# Reading a minibinder interface on a bacterial acetyltransferase

The target was [ribosomal protein bS18]-alanine N-acetyltransferase from Actinomycetes, possibly a single domain of it: MTSVLVGPLLRADAERCAELEELLFPGDDPWSAQAFRDEIGAGHVYVGVRSDGLLVGYAGLAFTAGPPQPEAEVHTIGVDPAHQGRGLGRVLLHRLLTPADEVGATIFLEVRTDNEPARRLYESEGFEIVGVRKRYYRPSGADAYTMRRDARA

The starting design was a 65-residue minibinder: SIIAYNFPEFGWMVLAVTPDDAYHFIRRAAAGPEFAEITTVLTDDERARFRRALEEFVARLDAQR

Backbone model:
Amino acid sequence: MTSVLVGPLLRADAERCAELEELLFPGDDPWSAQAFRDEIGAGHVYVGVRSDGLLVGYAGLAFTAGPPQPEAEVHTIGVDPAHQGRGLGRVLLHRLLTPADEVGATIFLEVRTDNEPARRLYESEGFEIVGVRKRYYRPSGADAYTMRRDARA
Amino acid sequence: SIIAYNFPEFGWMVLAVTPDDAYHFIRRAAAGPEFAEITTVLTDDERARFRRALEEFVARLDAQR
């Protein structure tokens, strides 16, 4: 295992993020570079993982409601396939959860119903399935679970 | 087993398997051209302090080798 650097996702990373989105989520309406640029610096939480200068993982969480009942959504978590199986997904997830927990946010996400590894990761961190969205992803037509994690404070 | 070396004042963390991996990685990161690129969100003063923190950390690890 090589060492990695975890820190803020940069606007300059947007094209690499979009490349990874296409690799990881073909047919599930992968995020564009512009979508990443719009989110980075908008007061949300965007983080990246770098191996020898190359971005190999990213994640983002947007705050969607403020007090008295803060809410947030995990928009994406992606790890380069060549770097999967090293626990980087959990590292990225924790980097999103910490600031959301600091403000007491309830956190939502969607995940493909057939993505058991991701579902197990989210369940281990306190997410529970609260609904199913049929044909949520396009053009693939894949279903999604909606998962919810209660506020921690 | 992964070792985390946190630099929370700067929002950065290094993950390594062994202290030796961290030593070599941090040394390259602090001296390399990529440092400026990945720390563009920091002011010049913050970047200088972060580089110094990385170098001090490396010096401590080196003293234990």
């Amino acid at each position: 295992m090589t060492s990695v650097l975890v820190g803020p996702l940069l606007r300059a990373d947007a094209e690499r993020c979009a490349e990874l989105e296409e690799l990881l989520f073909p047919g599930d309406d992968p995020w564009s570079a512009q979508a990443f640029r719009d989110e980075i610096g908008a007061g949300h939480v965007y983080v990246g993982v770098r191996s020898d200068g190359l971005l190999v993982g990213y994640a983002g969480l947007a705050f969607t409601a403020g007090p008295p009942q803060p809410e947030a959504e995990v928009h994406t978590i992606g790890v380069d396939p060549a770097h999967q199986g090293r626990g980087l997904g959990r590292v990225l997830l924790h980097r999103l959860l910490t600031p959301a927990d600091e403000v007491g946010a309830t956190i939502f996400l969607e995940v493909r119903t057939d993505n058991e590894p991701a579902r197990r990761l989210y369940e281990s961190e306190g997410f529970e399935i609260v609904g199913v969205r049929k044909r949520y992803y396009r053009p693939s037509g894949a279903d999604a679970y909606t998962m919810r994690r209660d506020a921690r404070a | 087993s992964i070792i985390a070396y946190n630099f929370p004042e700067f929002g950065w963390m290094v993950l390594a398997v062994t202290p030796d991996d961290a030593y070599h990685f941090i040394r390259r990161a602090a001296a390399g051209p990529e440092f400026a690129e990945i720390t563009t969100v920091l002011t010049d003063d913050e970047r200088a302090r972060f580089r110094r923190a990385l170098e001090e950390f490396v010096a401590r690890l080196d003293a234990q080798r």

The site centred on a target strand running from Val4 to Pro8, preceded by Met1, Thr2 and Ser3. Around it lay the target's Leu10, Arg50, Asp52 and Gly53, a loop bearing Arg86 and Gly87, and the helical residues Leu88, Val91 and Arg95. Every structure and binding outcome here came from computation, not from experiment.

## The amino termini and their neighbours

Let us begin with I2W. The binder's Ile2 lay in a loop and had no assignable contacts, because the starting design could not be placed reliably on the target. The mutant scored far above the start and became the template, the running best on which further substitutions were made. Trp2 rested against the target's Met1, Val4, Arg86 and Leu88 and hydrogen-bonded to the Arg86 backbone. An indole offers both a broad nonpolar face and a hydrogen-bond donor, which probably made it an anchor.

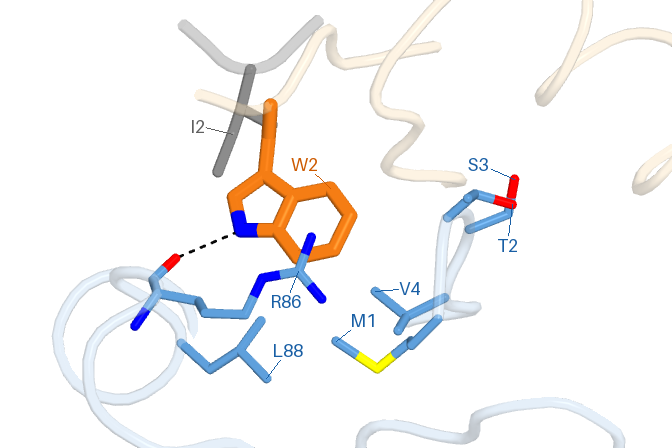
I2W, with the old side chain gray, the new one orange, and target residues including Val4, Arg86 and Leu88 blue. Each close-up shows one of several predicted models, with close polar atoms joined by dashes; the discussion ignores those that don't recur across predictions.

V17D changed a binder loop valine that touched target Thr2 and shared a backbone hydrogen bond with it. The substitution was predicted to be harmless, but was not kept. Asp17 met target Met1 instead, and the binder's Asp21 let go of target Thr2 and Ser3, suggesting some freedom at this end of the interface.

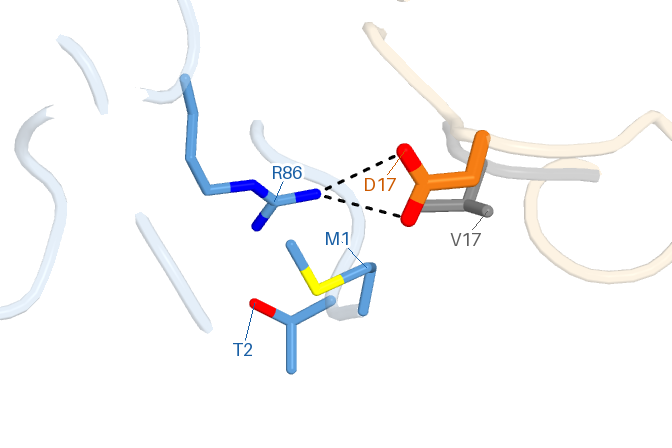
V17D beside target Met1, Thr2 and Arg86.

W2V removed the binder's indole from its place against target Met1, Val4, Arg86 and Leu88. This mutant was predicted to bind far worse, and no dependable binding arrangement emerged. Valine resembles the original isoleucine, so a branched, greasy side chain was apparently not enough.

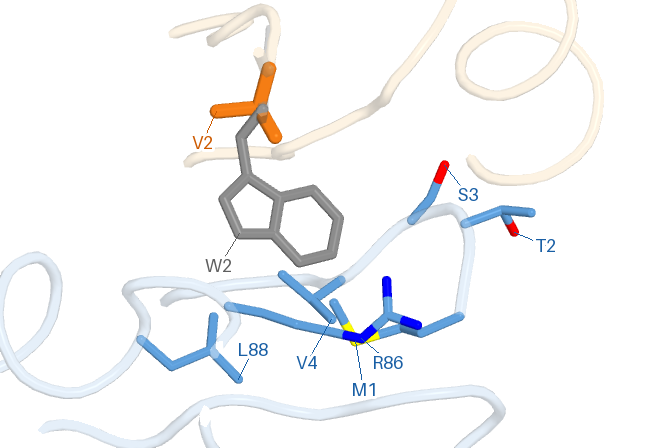
W2V with target Met1, Val4, Arg86 and Leu88.

A16L, V17L and A22S came together. In the binder, Ala16 had grazed target Thr2 and Ser3, Val17 had paired with Thr2, and Ala22 had just reached Ser3. The mutant scored far below the template. Its position on the target became uncertain; three larger side chains may have caused crowding, but none could be singled out.

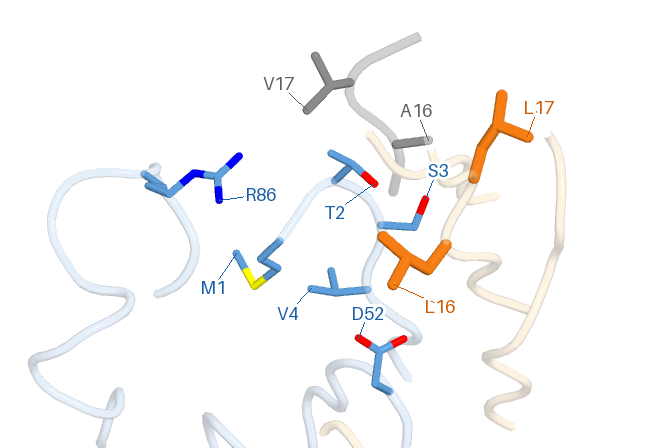
V17L and A16L, laid onto the template's pose, near target Thr2, Ser3 and Val4.

Next came W2D, G11H and M13I. Besides the Trp2 anchor, these changed two binder strand residues: Gly11, whose backbone bonded to target Arg95, and Met13, which lay against target Val6 and paired with its backbone. Predicted binding was far worse. Asp2 formed a salt bridge with target Arg86, His11 reached Pro8, and Ile13 met Arg95. However, the binder's Trp12 lost target Gly7 and Pro8, and Val17 lost its backbone bond. The new contacts seemingly could not repay the lost aromatic packing.

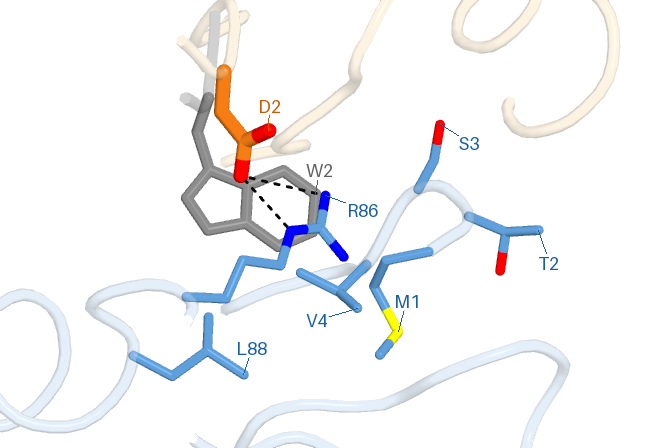
W2D near target Val4, Arg86 and Leu88.

## The paired strands and flanking helices

W12F altered a binder strand residue lying across target Leu5, Gly7 and Pro8. The mutant scored far above the template and replaced it. Phe12 touched the same residues, while binder Thr40 gained target Leu10; the binder's Trp2 lost target Val4, and its Ile38 lost Leu5. Glycine has no side chain to cover the backbone, and the smaller ring may have settled more comfortably there, although the contacts alone did not explain so large a gain.

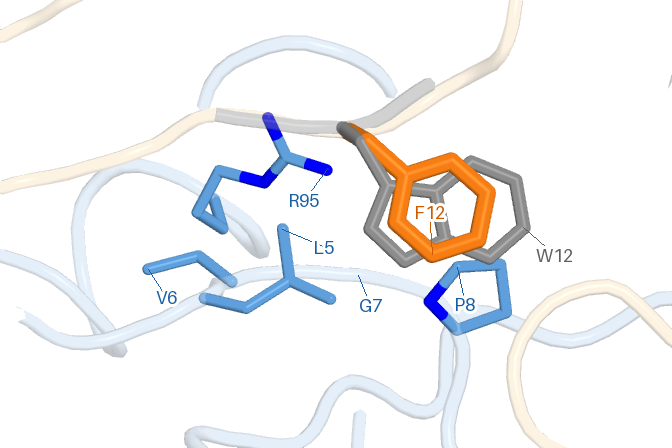
W12F against target Leu5, Gly7 and Pro8.

With Trp2 and Phe12 in place, A22Q lengthened the alanine in the binder's first helix that brushed target Ser3. It was predicted to be very harmful. Gln22 found no lasting partner, and the binder's Ile38 and Thr40 lost target Arg50 and Leu10. Such distant losses suggested that extra bulk had shifted the binder's fold or seating.

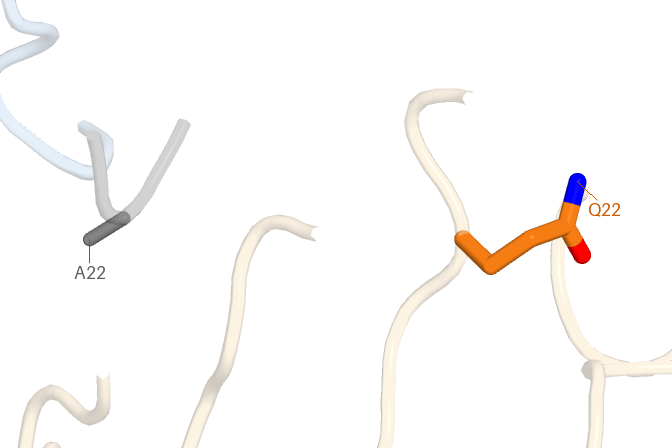
A22Q, with the old binder laid onto the new pose and no target residue close enough to draw.

I38V trimmed a residue in the binder's second helix that leaned on target Arg50. The mutant scored level with the template, which stayed. Val38 still reached Arg50, so the shorter side chain apparently sufficed, even though binder Thr40 lost target Leu10.

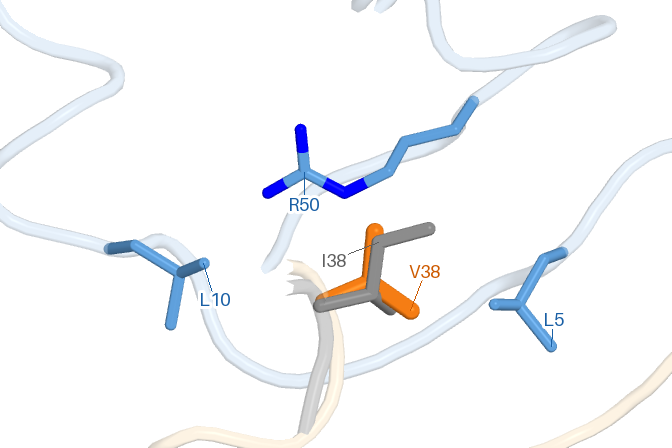
I38V with target Leu5, Leu10 and Arg50.

Now consider A16V, D21S and F25Q. The binder's Ala16 had skimmed target Thr2 and Ser3, Asp21 had touched Thr2 and hydrogen-bonded with Ser3, and Phe25 had covered Ser3, Val4 and Leu5. Together they scored far below the template. Val16 remained marginal and Ser21 kept only Thr2, while Gln25 hydrogen-bonded to target Thr2, Ser3 and Asp52. Polar groups must shed water to form such bonds, so these may have been poor compensation for the ring, though F25Q was not tested alone.

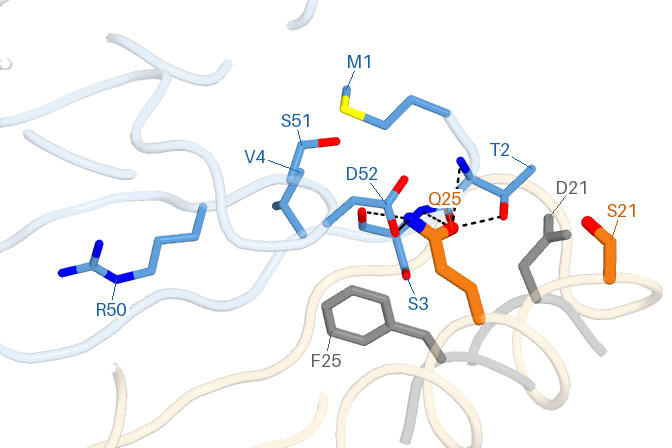
F25Q and D21S near target Thr2, Ser3, Val4 and Asp52.

A22N put an amide in place of the binder alanine that lightly touched target Ser3. The mutant was predicted to bind far worse. It could not be docked with confidence. As with glutamine, space may have been short, and asparagine also suits a helix less well than alanine.

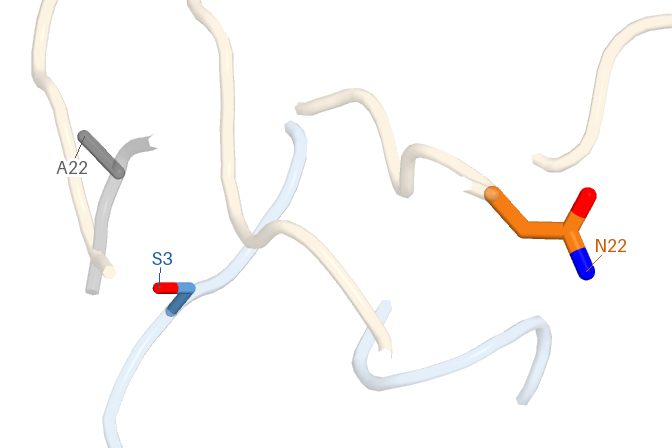
A22N, laid onto the template's pose, beside target Ser3.

M13Q made the binder side chain lying on target Val6 polar. Predicted binding was essentially unchanged, and the template stood. Gln13 gave up the side-chain contact but kept the backbone hydrogen bond to Val6, which suggested that strand pairing was this position's main job.

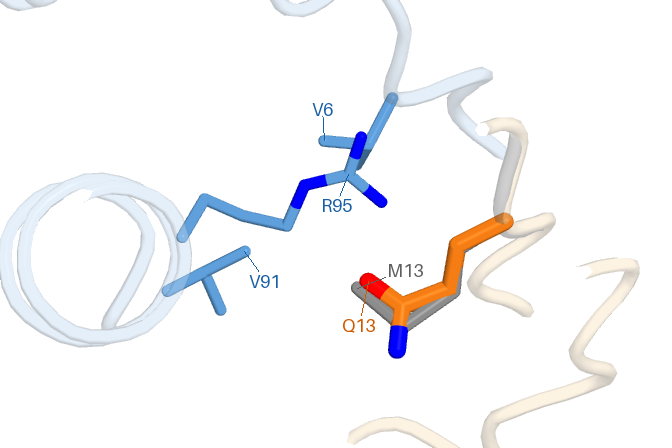
M13Q with target Val6, Val91 and Arg95.

## The Arg86 loop and the Pro8 surface

W2A cut back the binder tryptophan that lay on target Arg86 and Leu88 and bonded to the Arg86 backbone. The result scored far below the template. Ala2 held no persistent contact, the binder's Leu15 lost target Val6 and Val91, and its Val17 gained Met1 but lost the backbone bond to Thr2. The indole therefore seemed to steady the neighbouring strand as well.

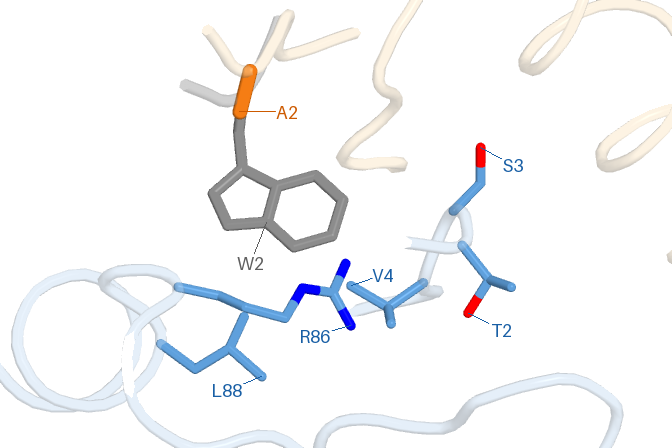
W2A near target Val4, Arg86 and Leu88.

F12V, M13N and V41N changed three binder residues: the ring over target Leu5, Gly7 and Pro8, the methionine on Val6, and a loop valine on Pro8. The combination was predicted to be very harmful. Val12 reached only target Leu5, Asn13 kept its backbone pairing and added a hydrogen bond to Arg95, and Asn41 merely grazed Pro8 and Leu10. Uncovering Gly7 and Pro8 was a plausible cause, with the blame impossible to divide.

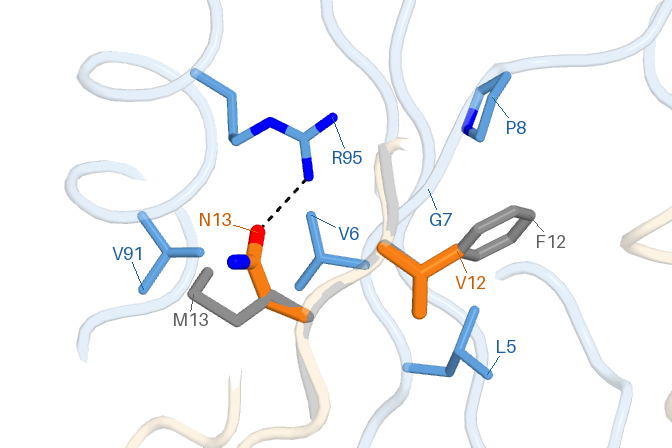
M13N and F12V along target Leu5 to Pro8, with Arg95.

W2R, V17E and I38V altered the binder's contacts with target Arg86 and Leu88, with Thr2, and with Arg50, respectively. This mutant was predicted to bind worse. Arg2 preserved the hydrogen bond to the Arg86 backbone but not the packing. Glu17 moved to target Met1, Val38 stayed on Arg50, and binder Asp21 lost Thr2 and Ser3. Since I38V alone had been neutral, suspicion fell on the other two, particularly the missing indole.

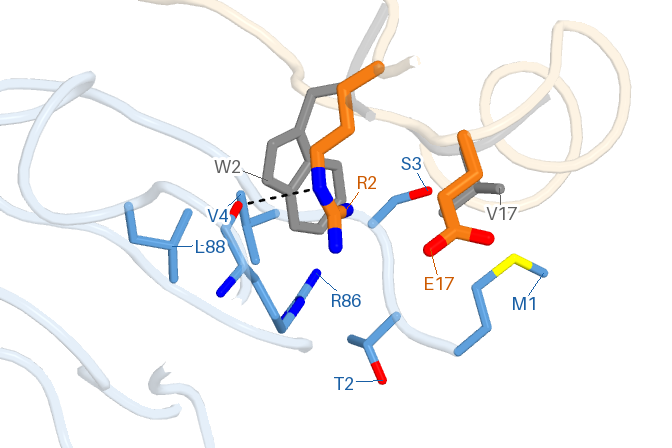
W2R and V17E with target Met1, Thr2, Arg86 and Leu88.

M13L put a branched side chain where the binder's methionine met target Val6. It scored about even with the template and was set aside. Leu13 kept both the packing and the backbone bond, consistent with a tolerant position.

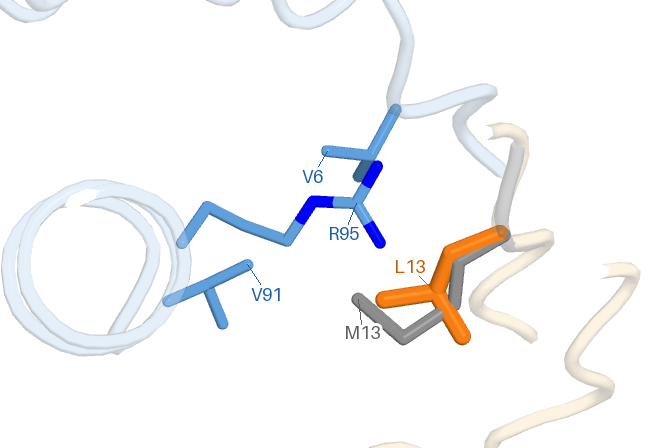
M13L beside target Val6, Val91 and Arg95.

V41A shortened the binder loop residue resting on target Pro8. The substitution was predicted to be harmless, and the template remained. Ala41 made no regular contact, so this packing appeared dispensable, perhaps because the binder's Phe12 also covered Pro8.

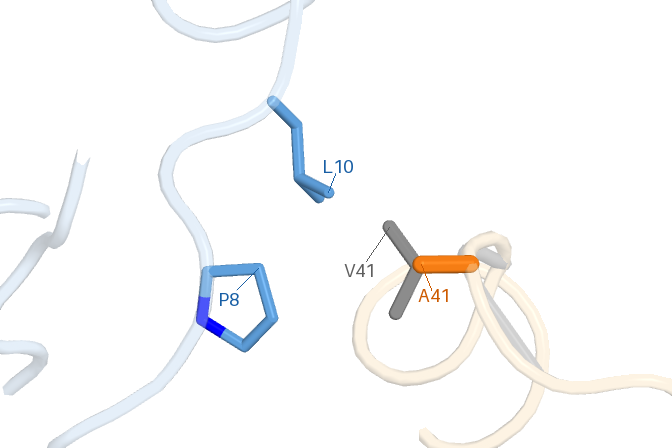
V41A near target Pro8 and Leu10.

## Around Leu5, Leu10 and Arg50

F12I, V14M and I38Y were combined next. In the binder, Phe12 had spanned target Leu5, Gly7 and Pro8, Val14 had lightly touched Val4 and Leu5, and Ile38 had met Arg50. The mutant scored far below the template. Ile12 and Met14 each packed only against target Leu5, while Tyr38 reached Gly7 and Pro8 and hydrogen-bonded to Arg50. The binder's Phe25 lost target Val4, and its Thr40 lost Leu10. One reading was that a ring arriving from the helix could not replace one on the strand.

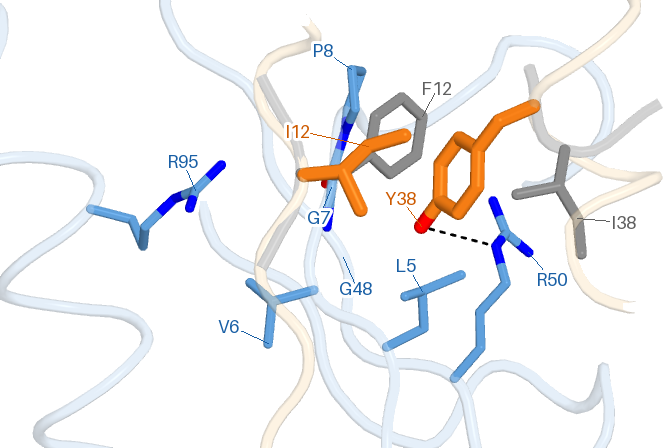
I38Y and F12I with target Leu5, Gly7, Pro8 and Arg50.

E37Q removed a charge from the binder's second helix, at a residue scarcely in contact with target Leu10. Predicted binding hardly moved, and the substitution was not retained. Gln37 was equally peripheral, so the charge probably mattered little.

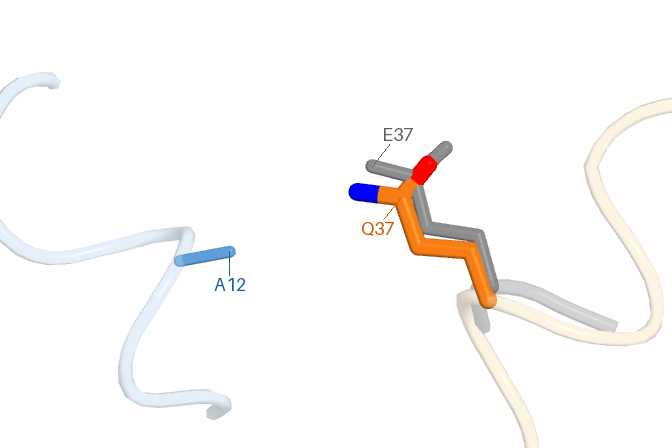
E37Q beside target Ala12.

V17D, A29L and F57T changed the binder valine paired with target Thr2, along with residues in the binder's first and third helices that had no consistent target contact. This mutant scored above the template and took its place. Asp17 touched target Thr2 and hydrogen-bonded to it in place of the backbone pairing, Leu29 reached Leu5, and Thr57 stayed out of the interface. Binder Asp21 lost target Thr2 and Ser3. Added nonpolar cover for Leu5 was an attractive explanation, since V17D had been neutral on an earlier template, but no mutant isolated A29L or F57T.

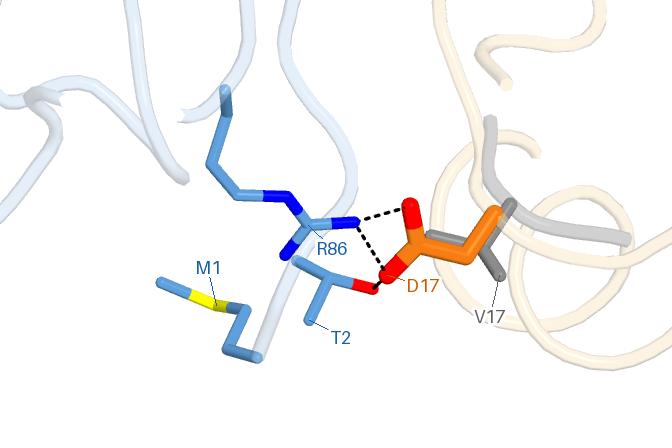
V17D with target Met1, Thr2 and Arg86.

## The whole interface

That mutant was the best of the series. It carried I2W, W12F, V17D, A29L and F57T, had a confidently modelled interface, and was predicted to bind far better than the start.

Its sequence was: SWIAYNFPEFGFMVLADTPDDAYHFIRRLAAGPEFAEITTVLTDDERARFRRALEETVARLDAQR

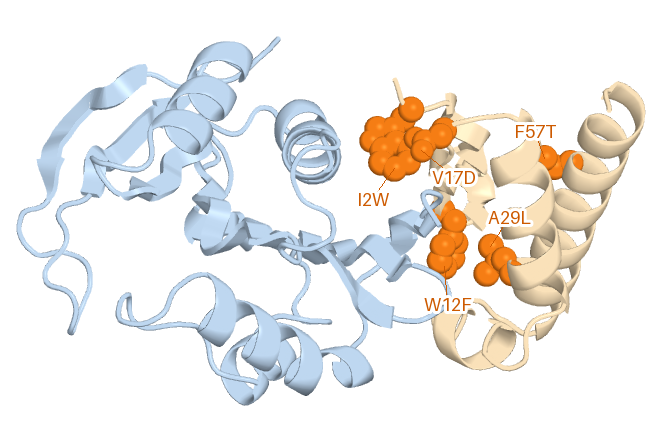
The final complex, with the target pale blue, the binder pale orange and the side chains that differ from the start as orange spheres.

So what did this target want? The predictions favored a binder strand paired through the backbones of Met13 and Leu15 with target Val6 and Val4, with Leu15 also against Val91. They most clearly favored two aromatic binder residues: tryptophan at position 2, against target Arg86 and Leu88, and phenylalanine at 12, over Leu5, Gly7 and Pro8. From the binder's first helix, Phe25 and Leu29 added nonpolar cover for the target strand and Arg28 formed a salt bridge with target Asp52, although their separate contributions were untested.

The predictions tolerated modest single substitutions at binder positions 13, 17, 37, 38 and 41. They argued against enlarging the binder's Ala22, and against every mutant that gave up a ring at position 2, 12 or 25, even when new hydrogen bonds or a salt bridge came in exchange.